# Tuning an antibody Fv against diphthamide biosynthesis protein 3

The target is diphthamide biosynthesis protein 3 from Microsporidia: MKTFIPTYNDYFEKMEDNKPTEDDEIYYTEVDIKDFVYDDTTQTFTYPCPCGDNFEFFLEDMLNYEETARCPSCSLVVRVIYGDEDIDQYSKYLS

The starting antibody Fv: VH: QVQLVQSGAEVKKPGASVKVSCKAFGYTFTDHSMHWVRQAPGQGLEWVGWIDDAFNLIRYAQKFQGRVTMTRDTSISTAYMELSRLRSDDTAVYYCARNLHGSGSSAMDYWGQGTMVTVSS VL: DIQMTQSPSSVSASVGDRVTIACQASQSVHSYLNWYQQRPGKAPQLLIYKASTLQSGVPSRFSGSGSGTDFTLTINSLQPEDFATYYCQQFYGWDYTFGGGTKLEIK

Structure prediction before any mutation:
Amino acid sequence: MKTFIPTYNDYFEKMEDNKPTEDDEIYYTEVDIKDFVYDDTTQTFTYPCPCGDNFEFFLEDMLNYEETARCPSCSLVVRVIYGDEDIDQYSKYLS
Amino acid sequence: QVQLVQSGAEVKKPGASVKVSCKAFGYTFTDHSMHWVRQAPGQGLEWVGWIDDAFNLIRYAQKFQGRVTMTRDTSISTAYMELSRLRSDDTAVYYCARNLHGSGSSAMDYWGQGTMVTVSS
Amino acid sequence: DIQMTQSPSSVSASVGDRVTIACQASQSVHSYLNWYQQRPGKAPQLLIYKASTLQSGVPSRFSGSGSGTDFTLTINSLQPEDFATYYCQQFYGWDYTFGGGTKLEIK
Repeated sequence: MKTFIPTYNDYFEKMEDNKPTEDDEIYYTEVDIKDFVYDDTTQTFTYPCPCGDNFEFFLEDMLNYEETARCPSCSLVVRVIYGDEDIDQYSKYLS
Repeated sequence: QVQLVQSGAEVKKPGASVKVSCKAFGYTFTDHSMHWVRQAPGQGLEWVGWIDDAFNLIRYAQKFQGRVTMTRDTSISTAYMELSRLRSDDTAVYYCARNLHGSGSSAMDYWGQGTMVTVSS
Repeated sequence: DIQMTQSPSSVSASVGDRVTIACQASQSVHSYLNWYQQRPGKAPQLLIYKASTLQSGVPSRFSGSGSGTDFTLTINSLQPEDFATYYCQQFYGWDYTFGGGTKLEIK
């Protein structure tokens, strides 16, 4: 299975040429899925990014147990917090 | 008017380093990230990395990790890319390109004129 | 990383023709895809961002479509200035990757 998320070595560095860790250093913050705004037209969850755009988390990614929401306009990412109850709730929007 | 002006062509031997500059005009430098992209003669485009001024973050393409350093001097609106331990297959035109900001996309909307770096023994 | 495959690698067409260029990603990039035009000896120029949004100043004869893995750039009614090389580029992965390019030549 191909991963769509690169390793921490591929992710970013904080103005130094060092490798980020896999844990908390790459995430700007953690956001509960319930704090995202869901748009069923695009099947996308959004949360405000400090850059002025939004972090995006796709319903397809949630149903595949992904946990990273990315901003399309900048380098920031957030960890999306959700559980099986959220998956159950939102899987009905696919049907 | 947005303009990116790059430093002149370089000829280097294998094992050396090169530092290319990119001076920005016509916009607030710190509002936009800067990408670096290269193109070997007769070949396609290859992303080298970007530097994000807003969050003081740098991301290098995996291929260049350990050999590339991107910096900037915000006081003169200039970005730099340094590539070390050069080899012949690093021969390329190197472009800086501004990131389109606040438009829902990480796209390269304005490009420098390119800097030819030739690595020959 | 996410690999981008463009087809065809080259195409010959006449002024006034409609041309379609395809781009395929090795995994879903959702709508995180851009299109660039490069004329010989010049830097690339942004045509379309986020799959289908036309960059300011780009003529409406250019359009982009697709999502997921399959994307299309369409040029309606080719003009002399459209003969160039076209690149798709994904920005979903951490390494941004370009397709191999499609050279559009005058017939």

All structures and binding outcomes here are computed predictions, not laboratory measurements. Binder residues carry H: for the heavy chain or L: for the light chain, while target residues have no prefix. Numbering runs sequentially along each chain.

The site centres on loop residues Cys51 and Pro72 through Leu76, flanked by strand residues Asp53, Glu56, Phe58 and Arg70 and the helical Asp61. Initially, CDR-H2 covers Cys51, Cys74, Ser75 and Leu76, and the CDR-H3 backbone hydrogen-bonds to Pro72 and Ser73. The light chain sets aromatic rings against Phe58 and Pro72 and makes polar contacts with Glu56, Asp61 and Arg70.

## Round 1

With alanine in place of H:Gly104 and asparagine in place of L:Phe91, the modelled interface deteriorates sharply. The glycine backbone originally bonds to Ser73, and the phenylalanine rests against Pro72. The mutant cannot be placed reliably, so a stiffer loop and lost nonpolar packing are only possible causes.

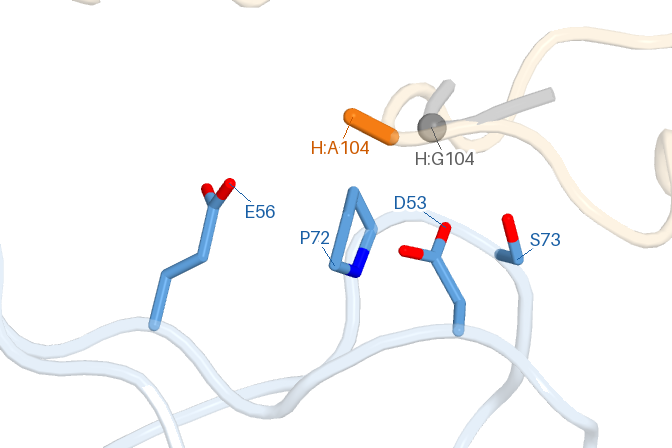
Alanine in place of H:Gly104 near Asp53, Pro72 and Ser73, with the old residue gray, the new one orange and the target blue. Dashes in these pictures mark polar contacts in a single prediction; the text counts only contacts that most of the models share.

## Round 2

Tyrosine in place of H:Ser103 and proline in place of L:Trp94 leave the modelled interface about level. In a shifted pose, the tyrosine grazes Asp53 and Ser73, while the proline gives up tryptophan's contact with Tyr11 and just reaches Arg70. The starting design stays.

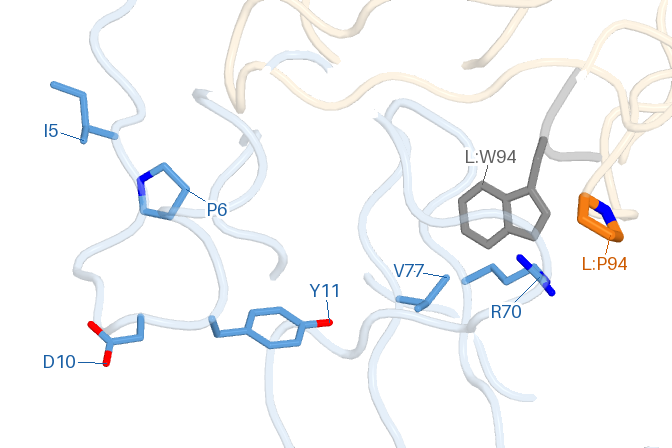
Proline in place of L:Trp94, shown with Tyr11, Arg70 and Val77.

## Round 3

Given isoleucine in place of H:Leu57 and serine in place of L:Asp95, the modelled interface improves. The binder moves, and the isoleucine lies against Ile5 and Tyr8, whereas leucine meets Phe12. Neither residue at L:95 holds a steady target contact. Better hydrophobic fit or removal of a charge could be responsible. Both mutations carry forward.

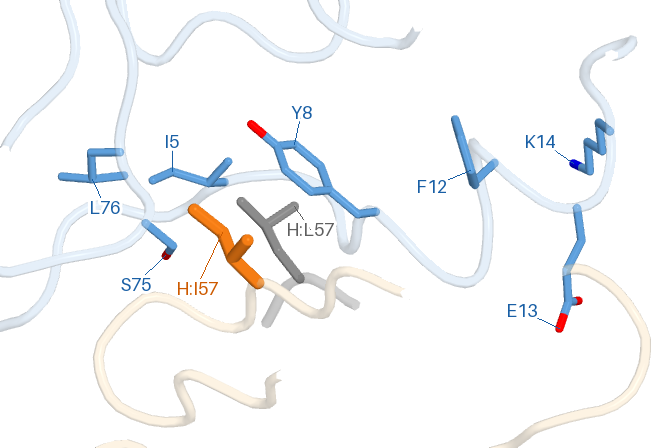
Isoleucine in place of H:Leu57, shown with Ile5, Tyr8 and Phe12.

## Round 4

Aspartate in place of L:Phe91 and threonine in place of L:Trp94 make the modelled interface deteriorate. In the best design so far, the phenylalanine covers Pro72 and the tryptophan meets Phe12 and Pro20. After a pose shift, aspartate finds no lasting partner and threonine only brushes Arg70, suggesting that these small polar groups cannot replace the lost packing.

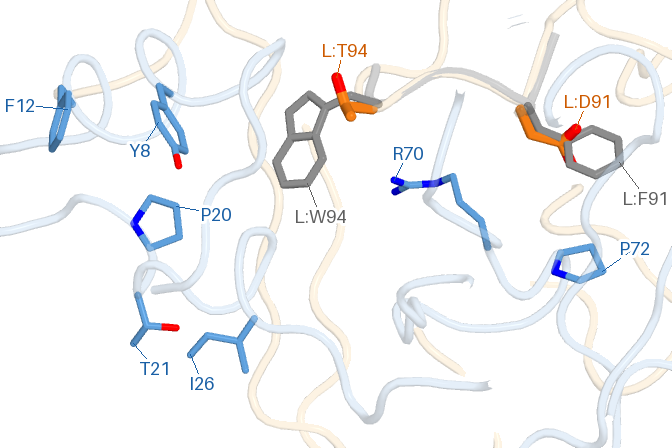
Threonine in place of L:Trp94 and aspartate in place of L:Phe91, with Phe12, Pro20, Arg70 and Pro72.

## Round 5

This round puts tyrosine in place of H:Ser106 and glutamine in place of L:Trp94. The modelled interface deteriorates severely, and no dependable pose emerges. The serine hydrogen-bonds to the Pro72 backbone through both main chain and side chain, an arrangement that may leave no room for a ring. Removing the tryptophan from Phe12 and Pro20 may also contribute.

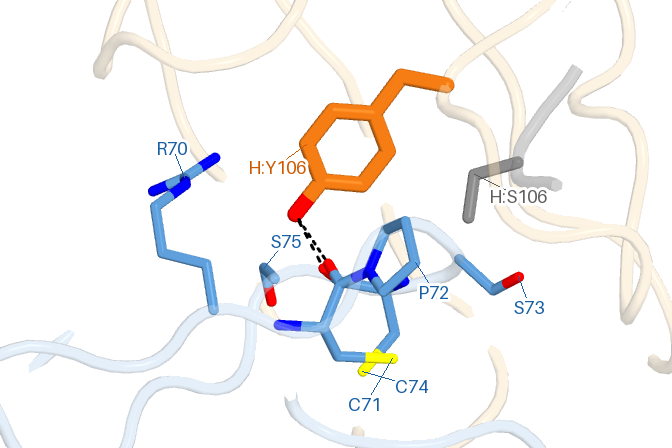
Tyrosine in place of H:Ser106, beside the stretch from Arg70 to Ser75.

## Round 6

With valine in place of L:Phe91 and isoleucine in place of L:Trp94, the modelled interface deteriorates greatly. The binder's position becomes uncertain, so new contacts cannot be read. Both replacements are nonpolar, which suggests that hydrophobicity alone does not reproduce the rings' fit against Pro72, Phe12 and Pro20.

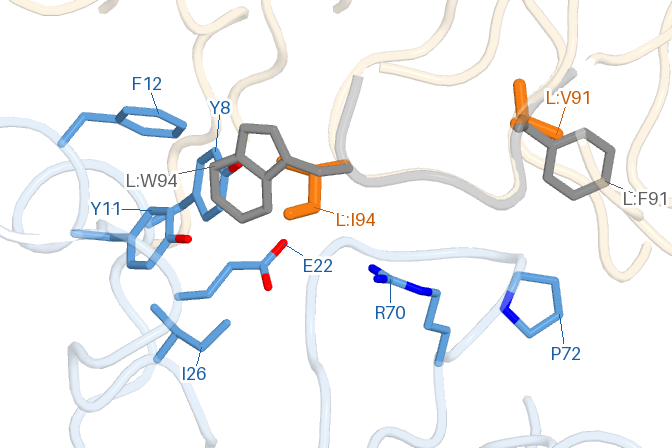
Isoleucine in place of L:Trp94 and valine in place of L:Phe91, with Phe12, Arg70 and Pro72.

## Round 7

Threonine in place of H:Gly104 and isoleucine in place of L:Tyr92 bring a large deterioration of the modelled interface. Beforehand, the glycine skims Asp53, Pro72 and Ser73, and the tyrosine bonds to Asp61 and, through its backbone, Arg70. Threonine may crowd the loop, and isoleucine lacks a hydroxyl, but there is no trustworthy pose to check either idea.

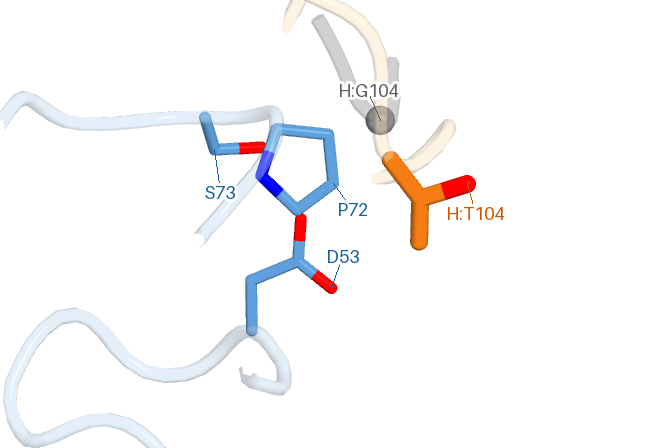
Threonine in place of H:Gly104, near Asp53, Pro72 and Ser73.

## Round 8

After introducing alanine in place of H:Ser105 and aspartate in place of L:Gly93, this round leaves the modelled interface roughly even. A faint contact at H:105 becomes a backbone hydrogen bond to Ser73, while L:93 still only grazes Arg70. Elsewhere, L:Trp94 gains Arg70 and Ser75, H:Arg59 escapes the like charge of Arg70, and L:Phe91 loses Pro72. These effects may cancel, and neither mutation is kept.

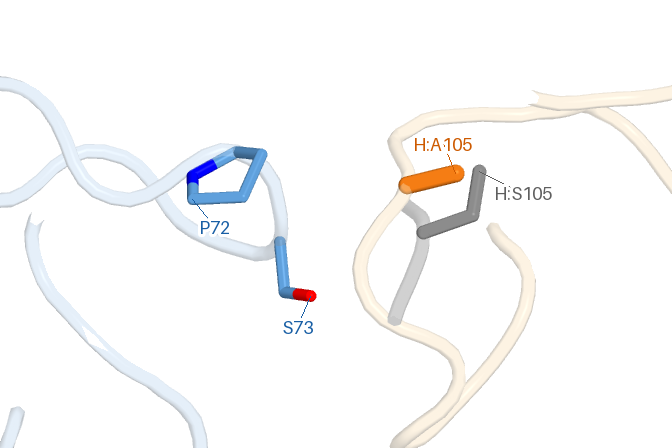
Alanine in place of H:Ser105, beside Pro72 and Ser73.

## Round 9

With asparagine in place of L:Ser28 and leucine in place of L:Phe91, the modelled interface deteriorates. Asparagine turns a marginal contact with Glu60 into a hydrogen bond, but leucine fails to hold Pro72. The altered pose adds CDR-H3 contacts with Cys51 and Ser73 while breaking the bond from H:Asp52 to the Ser75 side chain. The losses apparently outweigh the gains.

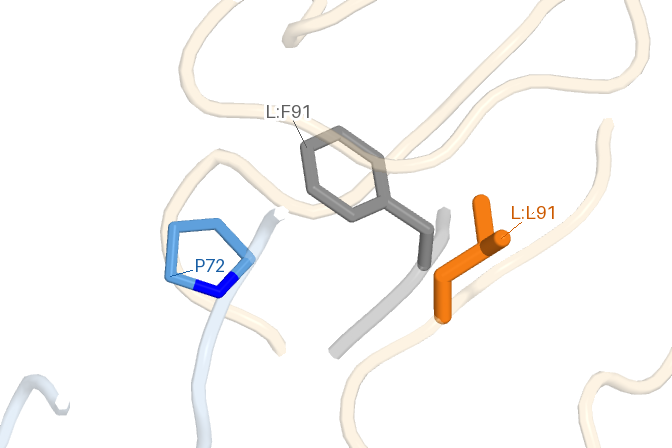
Leucine in place of L:Phe91, shown with Pro72.

## Round 10

Next come tyrosine in place of L:Phe91 and aspartate in place of L:Gly93, and the modelled interface holds about steady. As the binder resettles, L:91 trades Pro72 packing for a backbone bond to Arg70, which L:Tyr92 loses. L:93 remains at the fringe of Arg70, and H:Arg59 gains a salt bridge to Glu25. The pair is set aside.

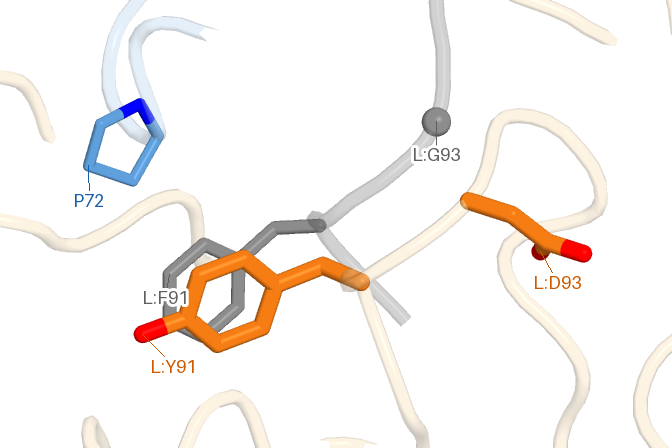
Tyrosine in place of L:Phe91 and aspartate in place of L:Gly93, shown with Pro72.

## Round 11

Isoleucine in place of H:Gly102 and alanine in place of H:Ser105 improve the modelled interface. Where glycine has no stable contact, isoleucine lies across Cys51, Gly52 and Asp53. The pose adjusts, adding backbone bonds from H:Ser103 to Ser73 and from H:Gly104 to Asp53. Alanine, like serine, merely skims Pro72 and Ser73. The newly covered surface is a plausible explanation, though neither mutation is tested alone. Both join the best design so far.

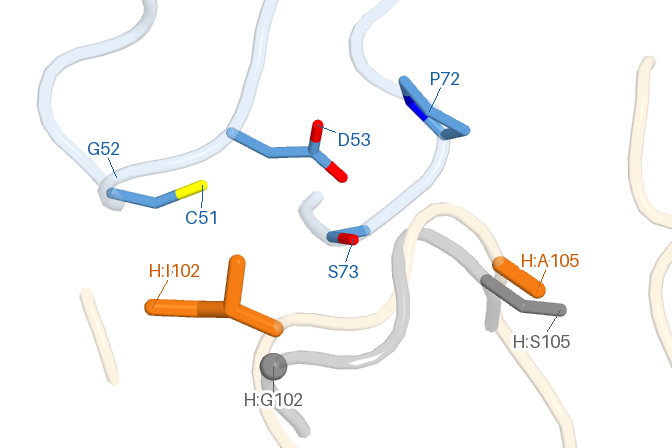
Isoleucine in place of H:Gly102 and alanine in place of H:Ser105, near Cys51, Gly52, Asp53 and Ser73, with the old binder overlaid on the new pose.

## Round 12

Combining tyrosine in place of L:Phe91 with threonine in place of L:Tyr92 makes the modelled interface deteriorate sharply. L:Tyr92 bonds to Asp61 and both bonds to and leans on Arg70, whereas threonine hardly reaches Arg70. L:91 again exchanges Pro72 for a backbone bond to Arg70. The accompanying shift separates H:Ile102 from Gly52 and Asp53 and breaks the H:Ser103 bond to Ser73.

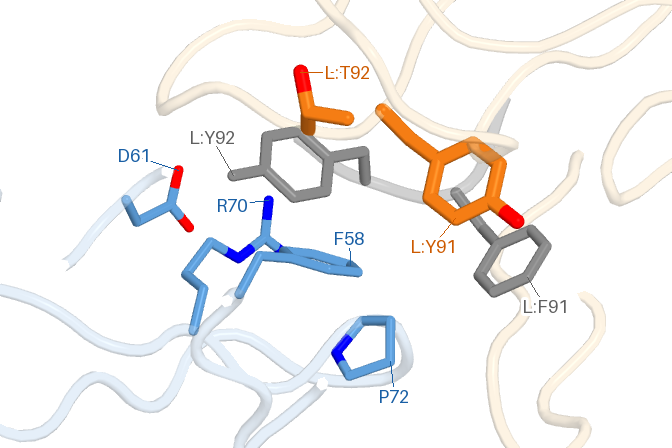
Threonine in place of L:Tyr92 and tyrosine in place of L:Phe91, with Phe58, Asp61, Arg70 and Pro72.

## Round 13

With alanine in place of H:Ser33 and tyrosine in place of L:Phe91, the modelled interface deteriorates. H:33 has no steady target partner in either form. The tyrosine meets Pro72 only lightly, and the same CDR-H3 contacts disappear as in round 12. Its hydroxyl may disturb the ring's seating here, although round 10 tolerates it.

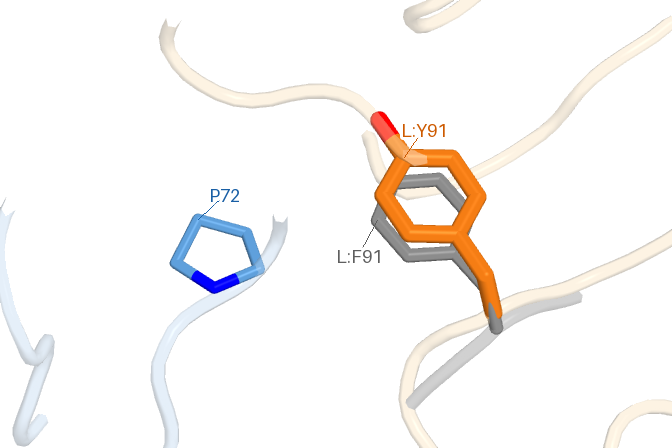
Tyrosine in place of L:Phe91, shown with Pro72.

## Round 14

Isoleucine in place of H:Leu100 is paired with threonine in place of L:Tyr92, and the modelled interface deteriorates. Neither side chain at H:100 engages the target consistently. Threonine forfeits the bonds to Asp61 and Arg70, and H:Ile102 slips off Gly52 and Asp53 as the binder moves. H:Ser103 switches from Ser73 to Asp53, seemingly too little to compensate.

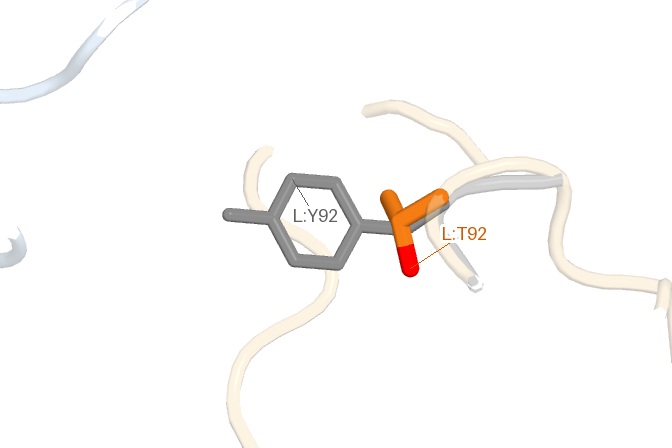
Threonine in place of L:Tyr92, with the old binder overlaid on the new pose and no target residue near enough to draw.

## Round 15

Alanine in place of H:Ser33 and threonine in place of L:Tyr92 cause the modelled interface to deteriorate. H:33 remains uninvolved, while the tyrosine's grip on Asp61 and Arg70 is lost, along with the same CDR-H3 contacts. L:Tyr32 and the L:Phe91 backbone pick up Arg70 in the new pose, apparently without making up the difference.

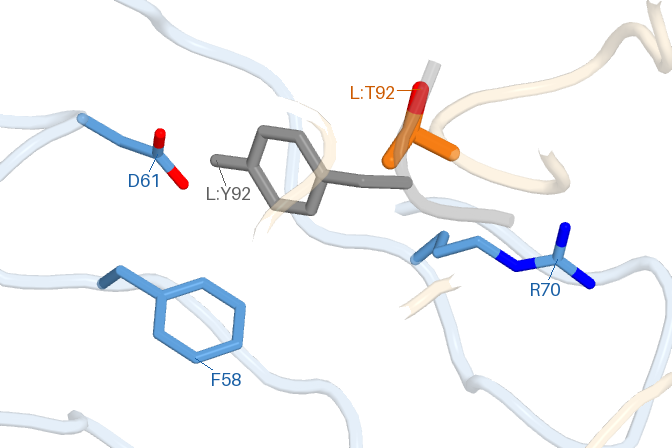
Threonine in place of L:Tyr92, shown with Phe58, Asp61 and Arg70.

## Round 16

With threonine in place of L:Tyr92 and aspartate in place of L:Gly93, the modelled interface is about as good as before. Both new residues only brush Arg70. In the shifted pose, L:Phe91 leaves Pro72 and bonds to Arg70 through its backbone, and L:Trp94 settles against Arg70. This time the CDR-H3 contacts survive. A negative charge near Arg70 may help offset the missing tyrosine, though no salt bridge appears. Neither mutation is retained.

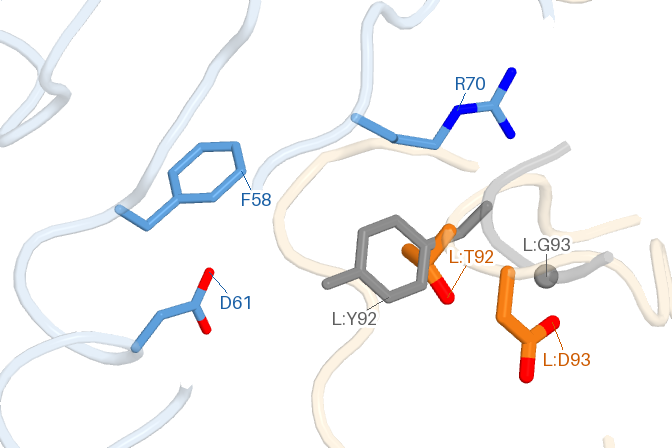
Threonine in place of L:Tyr92 and aspartate in place of L:Gly93, with Phe58, Asp61 and Arg70.

## Round 17

Given methionine in place of H:Phe55 and arginine in place of L:Lys50, the modelled interface improves. Methionine keeps Cys51, Cys74 and Leu76 but gives up Pro50, and arginine preserves the salt bridge to Glu56. The contacts do not explain the gain, though a flexible thioether or a broader charged group might fit better. Both mutations are kept.

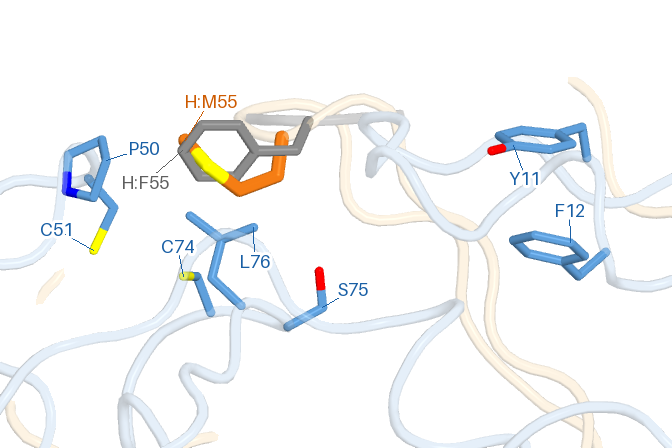
Methionine in place of H:Phe55, with Pro50, Cys51, Cys74 and Leu76.

## What the predictions favor

The best design overall comes from round 17: VH: QVQLVQSGAEVKKPGASVKVSCKAFGYTFTDHSMHWVRQAPGQGLEWVGWIDDAMNIIRYAQKFQGRVTMTRDTSISTAYMELSRLRSDDTAVYYCARNLHISGASAMDYWGQGTMVTVSS VL: DIQMTQSPSSVSASVGDRVTIACQASQSVHSYLNWYQQRPGKAPQLLIYRASTLQSGVPSRFSGSGSGTDFTLTINSLQPEDFATYYCQQFYGWSYTFGGGTKLEIK

It carries H:Met55, H:Ile57, H:Ile102, H:Ala105, L:Arg50 and L:Ser95. Its interface is confidently modelled and greatly improved over the start, although the mutations arrive in pairs and their individual shares are unknown.

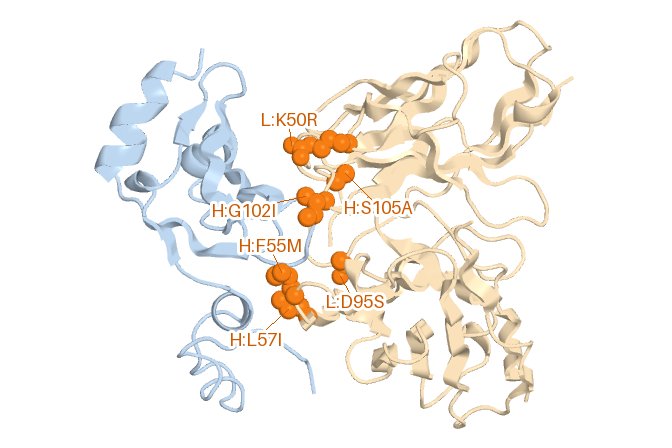
The final complex, with the target pale blue, the binder pale orange and the mutated side chains as orange spheres.

On the heavy chain, the predictions favor nonpolar cover for the target's cysteine-bearing loops: H:Trp50 on Cys74 and Ser75, H:Met55 on Cys51, Cys74 and Leu76, H:Ile57 on Ser75, and H:Ile102 across Cys51 to Asp53. H:Asp52 and H:Arg59 hydrogen-bond to Ser75, while the small H:Ser103, H:Gly104 and H:Ser106 offer their backbones to Asp53, Pro72 and Ser73.

On the light chain, they favor phenylalanine at L:91 against Pro72, tyrosine at L:92 spanning Asp61 and Arg70, and a positive charge at L:50 facing Glu56. The polar rings of L:His30 and L:Tyr32 cover Phe58 and bond to Asp61 and Glu56, respectively.

They argue against enlarging H:Gly104 or H:Ser106 and against non-aromatic residues at L:91, though all this evidence comes from paired mutations. Replacing L:Tyr92, or putting tyrosine at L:91, breaks even only alongside L:Asp93. No variant that replaces L:Trp94 improves, so the predictions support keeping it, even though it has no steady contact in the final model.